User: The target is a group I intron-associated PD-(D/E)XK endonuclease from Bacillaceae.

Target sequence: MNEAKKNSHMVGTVSELSVMLEYAKRGYTINLPTTPARYDFIAEKDGRSVKVQVKHGSTFNGERELLGFSKTPYNKRDVDVIAMFDSNDGTIYYIPTDHVEGMTSIRLRIEPYLYSVKSEKALIAEHYKKFIG

Starting nanobody: QVQLVQSGGGLVQAGGSLRLSCAASVRLDSPTFLGWYRQAPGKQRELVADILWDGNARYADSGKGRFTISRDNAKNTVYLQMNRLKPEDTAVYYCHAKDAYKPGDEAWGQGTQVTVSS

Co-folded model of the target and the binder:
């Protein structure tokens, strides 16, 4: 096991804690499942709840996009919001699950690529900056 | 630690087709990119295409509509089908694998020459 693998695990943990902090700062109670679940936590406020799954992403080769993977297709019955954490600057993007229903991966394009590159499945990150509670 | 072995490539007439292959020495599970880059003499290495475990692909505009990337997860192999080749596609093509969440886990293939004559 090397330093790169240790750093990767910590970045995932930082992503989850950062998103939970953002909900907590807005007055939500954070509820962690004691058994495996499709979401990472439930945020509750004023009798309403939001099932949140956190995804960490990074860029490479000068490209700015965030990736999310799921072994099973995203399903709004299991998760309400996919919160994607940009480890480079701490920005959180909030994707309603129905925007990615049935998909097993998300490409969230943050900035124009250094190359002229297009992806049919890419979402535009600027459209997902608004908090979802 | 991952080794990528490329095959395919060579000399082809303009308008022809080639299929590049790249096999990984070990199983690559999601969330791993498999992809192709190319480098022409005197130019920077540039993305051609990449593909995620579930088939979610992106393509550079220079090859869009002519090139198709695919992967066979059972064989840990990525392919680049290149159709309607142009002399501008002449370059060394490199296979690339990278884990999206583990920054130090990436590998490059040895490179294969593609030469398109007019």
């Amino acid at each position: 096991m090397n330093e790169a693998k240790k750093n990767s695990h910590m970045v995932g943990t930082v992503s989850e804690l950062s998103v939970m902090l953002e909900y907590a700062k807005r007055g939500y109670t954070i509820n962690l499942p004691t058994t495996p679940a499709r979401y990472d936590f439930i945020a509750e406020k004023d009798g309403r709840s939001v099932k949140v799954q956190v995804k960490h992403g990074s860029t490479f080769n000068g490209e700015r996009e965030l990736l999310g993977f799921s072994k099973t297709p995203y399903n709004k019955r299991d998760v309400d919001v996919i919160a994607m954490f940009d480890s480079n600057d701490g920005t959180i993007y909030y994707i309603p699950t129905d925007h990615v229903e049935g998909m097993t991966s998300i490409r969230l394009r943050i900035e124009p690529y250094l190359y002229s590159v297009k992806s049919e499945k890419a979402l535009i990150a600027e459209h997902y900056k608004k908090f979802i509670g | 630690q991952v080794q990528l072995v490329q095959s395919g490539g060579g000399l082809v007439q303009a308008g022809g087709s080639l299929r590049l292959s790249c096999a990984a020495s070990v199983r690559l599970d999601s969330p791993t990119f498999l992809g192709w880059y190319r480098q022409a003499p005197g130019k920077q290495r540039e993305l051609v295409a990449d593909i995620l475990w579930d088939g979610n692909a992106r393509y550079a505009d220079s090859g869009k509509g002519r090139f198709t990337i695919s992967r066979d997860n059972a064989k840990n192999t990525v392919y680049l089908q290149m159709n309607r080749l142009k002399p501008e596609d002449t370059a060394v093509y490199y296979c690339h694998a990278k884990d999206a969440y583990k920054p130090g886990d990436e590998a490059w293939g040895q490179g294969t020459q593609v030469t398109v004559s007019s």

All structures and binding effects discussed here are computed, and none is measured.

Numbering sequentially along each chain, the first mutant combines F33V in CDR1 with A57D in CDR2. F33 rests against target F60 and L67, and A57 makes a backbone hydrogen bond to target S119. Does the binder now bind more or less avidly?

Model: Far more avidly, the predictions suggest, so this becomes the working design. V33 keeps the contact with target F60, and D57 keeps the backbone bond. A smaller side chain may fit better at 33, but this mutant cannot separate the two substitutions.

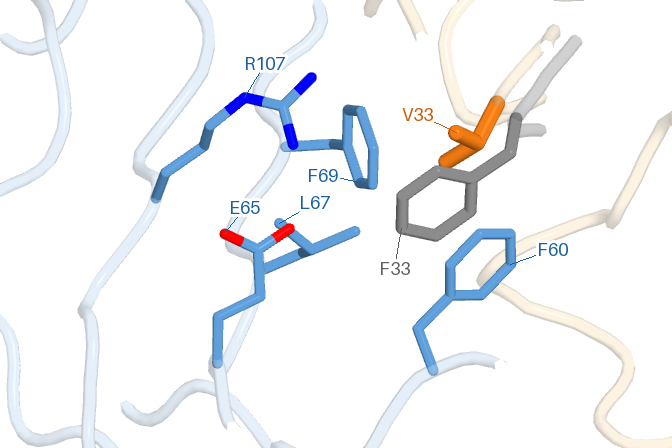
F33V near target F60, E65, L67, F69 and R107, with the old side chain gray, the new one orange and target residues blue. Only one of the repeated predictions is pictured each time, with dashes for its possible hydrogen bonds; the text follows the consensus of the predictions, so the two can differ.

User: In CDR2, I51 grazes target R107, while L52 nestles against target L67, F69 and R107. I'm curious whether I51V with L52Q holds the target more firmly than the working design does.

Model: No, far less firmly in the model, and the pair is dropped. No reliable pose emerges. Polar glutamine plausibly suits that hydrophobic patch poorly, though I51V may contribute.

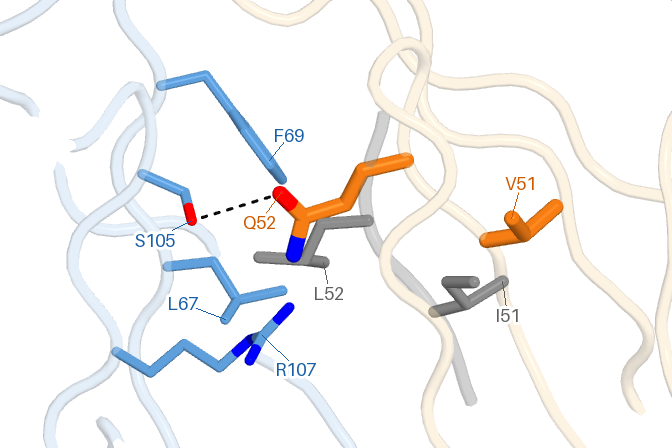
L52Q and I51V with target L67, F69, S105 and R107.

User: Also in CDR2, N56 hydrogen-bonds to target S105 and R107, and Y59 pairs backbone to backbone with target K118. Does N56L with Y59H weaken the interaction?

Model: Yes, it is predicted to weaken greatly, so neither is kept. The binder's placement becomes uncertain. Leucine cannot make asparagine's side-chain hydrogen bonds, a possible cause, but Y59H is not ruled out.

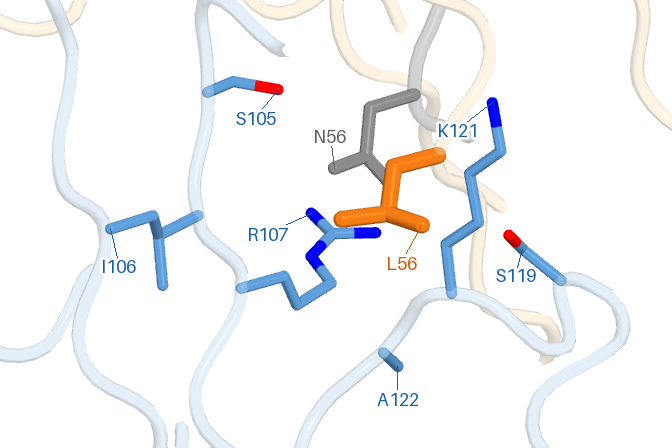
N56L among target S105, I106, R107, S119, K121 and A122.

User: K98 in CDR3 lies against target F60. Tell me if K98R compromises binding.

Model: It doesn't; predicted binding strengthens, and R98 joins the working design. It still meets target F60 and adds a salt bridge to target E65, probably helped by arginine's longer reach and broad charged tip.

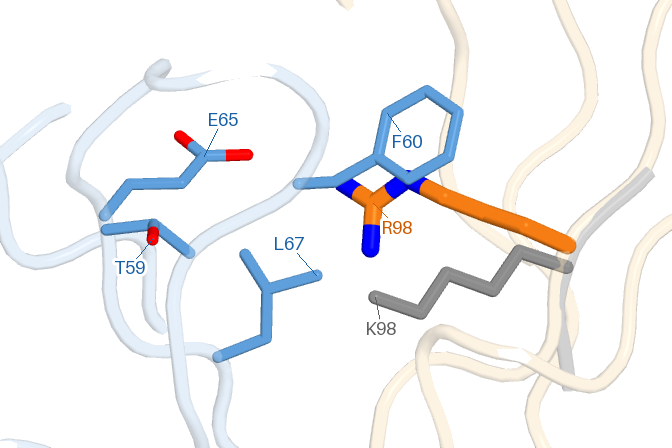
K98R with target T59, F60, E65 and L67.

User: W53 in CDR2 only brushes target F69. After W53S, is the target bound more or less avidly?

Model: Apparently neither; modelled binding looks unchanged, and W53 stays. Serine makes no lasting target contact, suggesting that the large ring contributes little here.

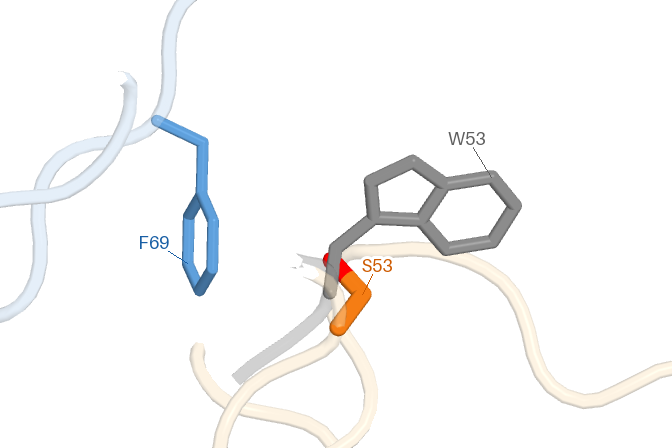
W53S beside target F69.

User: What about W53F with P103Y? P103, in CDR3, skims target S58, T59 and F60. Is the grip firmer?

Model: No, it is expected to be about as firm, so the working design stands. F53 has no consistent target contact, while Y103 settles against all three of proline's neighbours. That extra contact brings no evident net benefit.

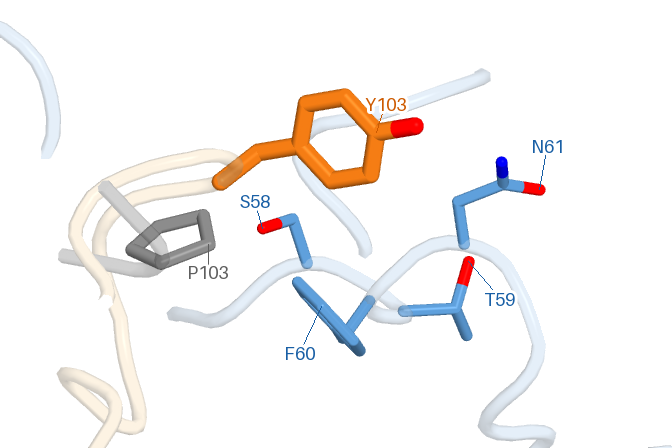
P103Y with target S58, T59, F60 and N61.

User: V33 now lightly touches target L67. Does restoring phenylalanine, V33F, weaken the interaction?

Model: Yes, severely, by prediction, so V33 stays. The ring presses against target L67, but binder L52 loses its contact there, and framework D61 loses a hydrogen bond to target S116. The bulk seems to disturb the surrounding fit, which supports F33V as a contributor to the first gain.

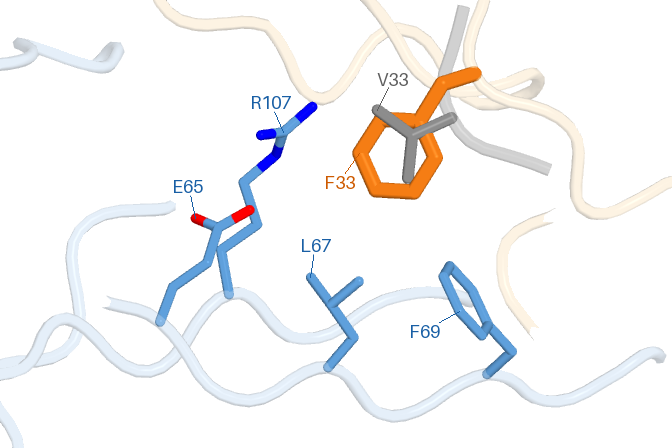
V33F with target E65, L67, F69 and R107.

User: D54 in CDR2 hydrogen-bonds to target T104 and S105, including the backbone of S105. Tell me if D54S compromises binding.

Model: Yes, computed binding is badly compromised, and D54 is retained. The mutant has no dependable pose. A short hydroxyl side chain probably cannot replace a carboxylate that accepts several hydrogen bonds at once.

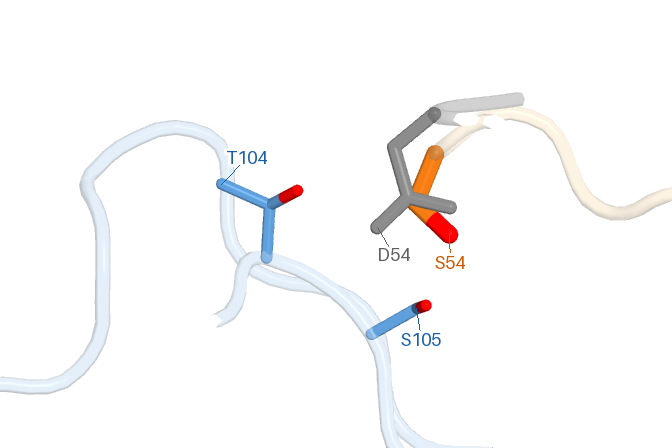
D54S, overlaid on the earlier pose, with target T104 and S105.

User: S30 in CDR1 has no persistent target contact. Does S30A bind more or less avidly?

Model: Neither, the model suggests, and it is not adopted. Alanine also stays clear of the target, so there seems little to gain or lose.

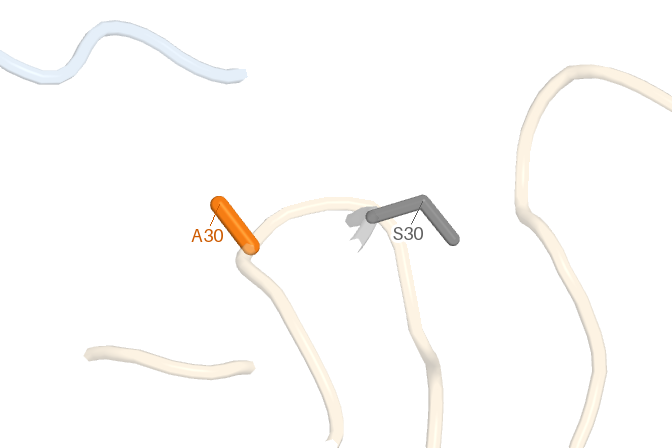
S30A, with the old binder overlaid on the new pose and no target residue near enough to draw.

User: Now S30A comes with Y59Q, at the residue whose backbone pairs with target K118. Does this hold the target more firmly?

Model: Yes, more firmly in the predictions, and both enter the working design. Q59 keeps the backbone bond, A30 brushes target F69, and framework L47 gains contact with target V117. Since S30A alone looks neutral, Y59Q probably matters more, though its own contacts don't explain why.

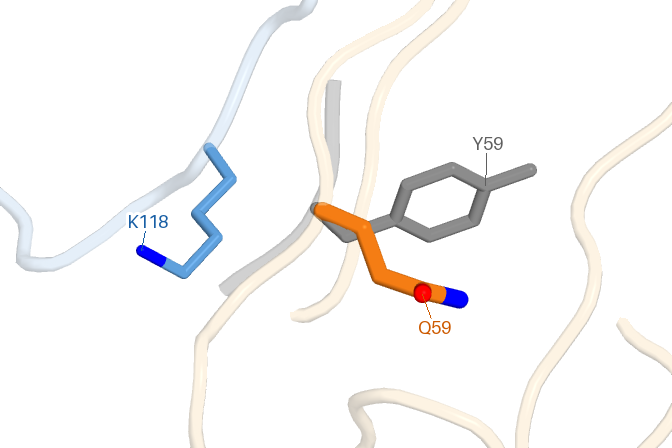
Y59Q beside target K118.

User: P31 in CDR1 grazes target F69, and A100 in CDR3 sits against target L67 and F69. Does P31W with A100L weaken the interaction?

Model: Yes, the modelled interaction is much weaker, and both are discarded. W31 finds no stable contact. L100 additionally reaches target G68, but binder L52 loses target L67 and F69. Leucine may crowd that patch, or losing proline may reshape CDR1.

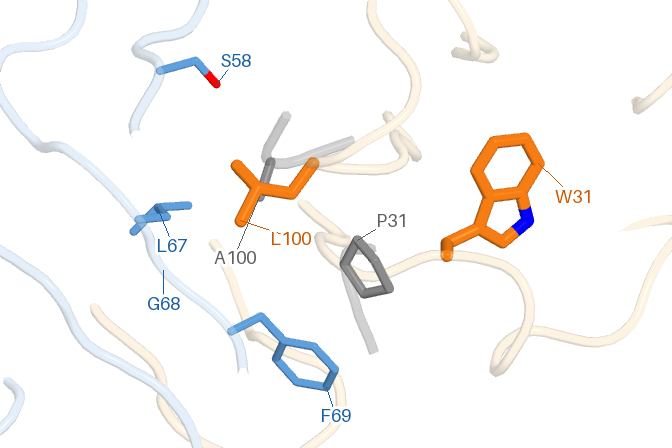
A100L and P31W with target S58, L67, G68 and F69.

User: Tell me if D54T with D57L compromises binding. D54 bonds to target T104 and S105, and D57's backbone to target S119.

Model: Yes, heavily, as computed, so both aspartates remain. No convincing pose is found. Threonine, like serine, lacks the carboxylate, which could be enough; the share due to D57L is unknown.

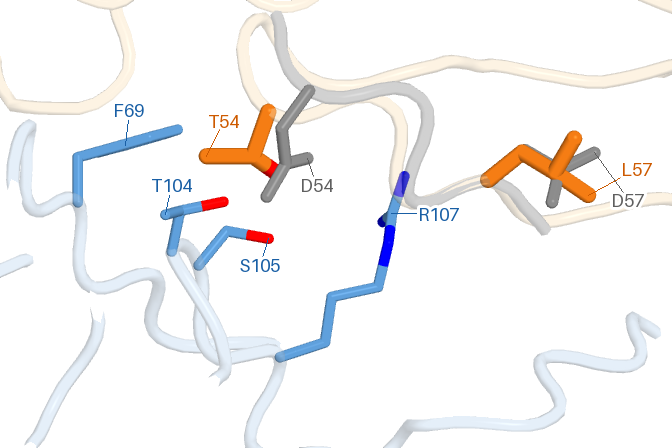
D54T and D57L, overlaid on the earlier pose, with target F69, T104, S105 and R107.

User: D54N alters that same hydrogen-bonding residue, together with I51F at the fringe of target R107. More or less avid?

Model: Far less avid, the predictions indicate, and neither carries forward. The pose is again unresolved. Asparagine keeps aspartate's shape but loses the charge and swaps an acceptor for a donor, which may matter, although bulky F51 could also distort CDR2.

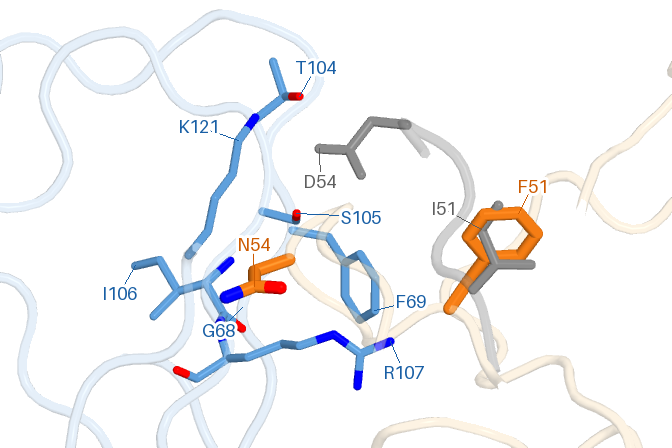
D54N and I51F, overlaid on the earlier pose, with target G68, F69, T104, S105, I106, R107 and K121.

User: N56 bonds to target S105 and R107, and Y101 in CDR3 leans on target F69. I'd like to know whether N56W with Y101R binds more firmly.

Model: No, much less firmly according to the model, so the working design is unchanged. R101 still meets target F69. W56 spreads over target M103, S105, I106, R107 and K121 but forfeits the side-chain hydrogen bonds. The pose shifts, separating binder L52 from target F69 and breaking D57's bond to target S119. Broader contact apparently cannot compensate, though either substitution could be responsible.

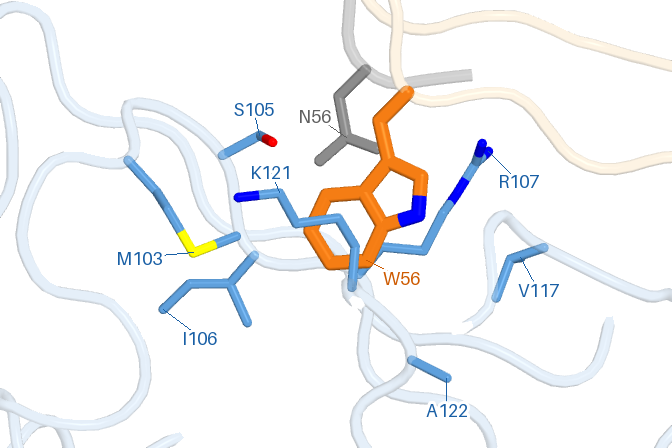
N56W with target M103, S105, I106, R107, V117, K121 and A122.

User: D50 in CDR2 forms a salt bridge with target R107, close to the like-charged target E65. L52 covers target L67, F69 and R107. Does D50E with L52G weaken the interaction?

Model: Yes, predicted binding falls sharply, and the pair is set aside. The model cannot place the binder with confidence. Glycine removes the hydrophobic side chain, and the longer glutamate may misplace the charge; their effects cannot be separated.

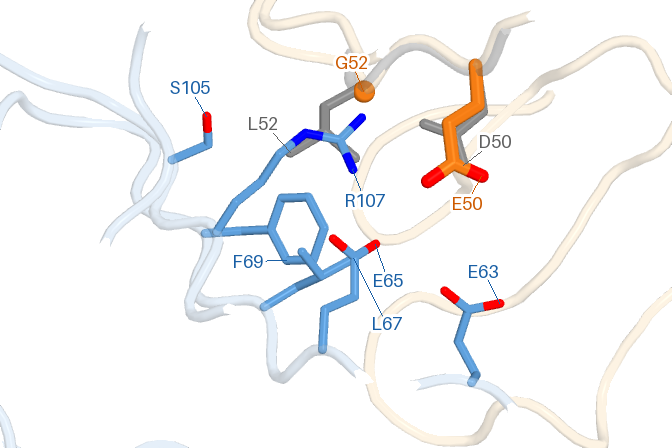
L52G and D50E, overlaid on the earlier pose, with target E63, E65, L67, F69, S105 and R107.

User: Tell me if N56S with P103D compromises binding. N56 links target S105 and R107, while P103 just reaches target S58.

Model: Yes, expected binding is lower, so neither is adopted. S56 keeps hydrogen bonds to target R107 but loses the one to S105, and D103 only skims target S58 and T59. Serine may be too short to span both partners, though P103D could share the cost.

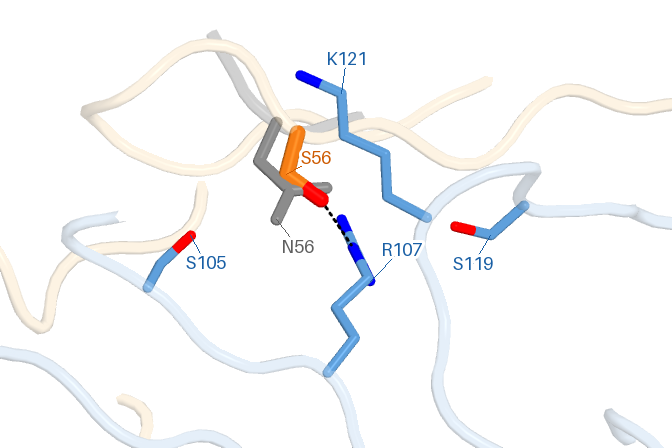
N56S with target S105, R107, S119 and K121.

User: D57 makes its backbone bond to target S119. After reverting it with D57A, is binding more or less avid?

Model: Less avid, the model suggests, so D57 stays. A57 only grazes target R107, K118 and S119, and framework L47 loses target V117. Aspartate may steady the backbone or complement the nearby positive charges, although no salt bridge appears.

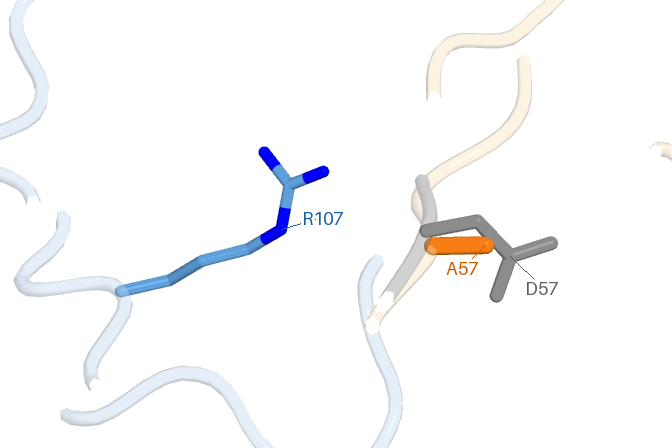
D57A near target R107.

User: Which design is best overall, and what does this target want?

Model: The best carries S30A, F33V, A57D, Y59Q and K98R, with a confidently modelled interface and far stronger predicted binding than the start.

Final sequence: QVQLVQSGGGLVQAGGSLRLSCAASVRLDAPTVLGWYRQAPGKQRELVADILWDGNDRQADSGKGRFTISRDNAKNTVYLQMNRLKPEDTAVYYCHARDAYKPGDEAWGQGTQVTVSS

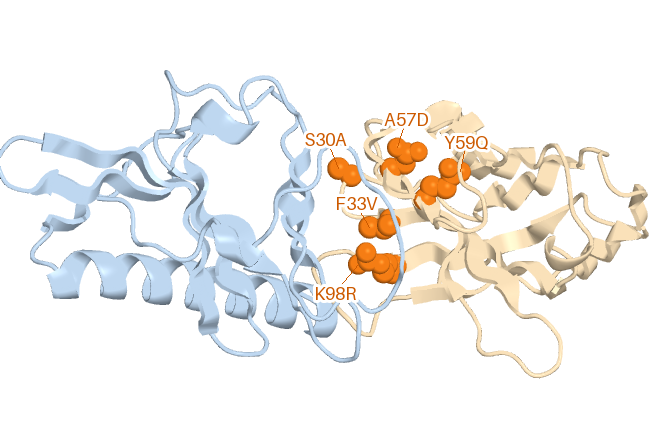
The final complex, with the target pale blue, the binder pale orange and side chains that differ from the start as orange spheres.

The predictions favor a largely polar CDR2 gripping target T104 to R107. Binder D54 has the clearest support. N56 and D50 supply further hydrogen bonds and a salt bridge, although they are only ever changed alongside other residues.

Target L67 and F69 appear to want closely fitted hydrophobic partners: binder L52, A100 and Y101, with small V33 nearby. Acidic target E65 pairs with binder R58 and R98, and R58 also reaches target E63. Along target Y115 to S119, framework Y37 and L47 provide nonpolar contact while D57, Q59 and D61 make backbone bonds.

Binder positions 30 and 53 look tolerant of the substitutions tried. The predictions argue against phenylalanine at 33 and replacing the aspartates at 54 or 57. More tentatively, they favor avoiding a polar or missing side chain at 52, extra bulk at 31 or 100, and trading the hydrogen bonds at 56 for surface area.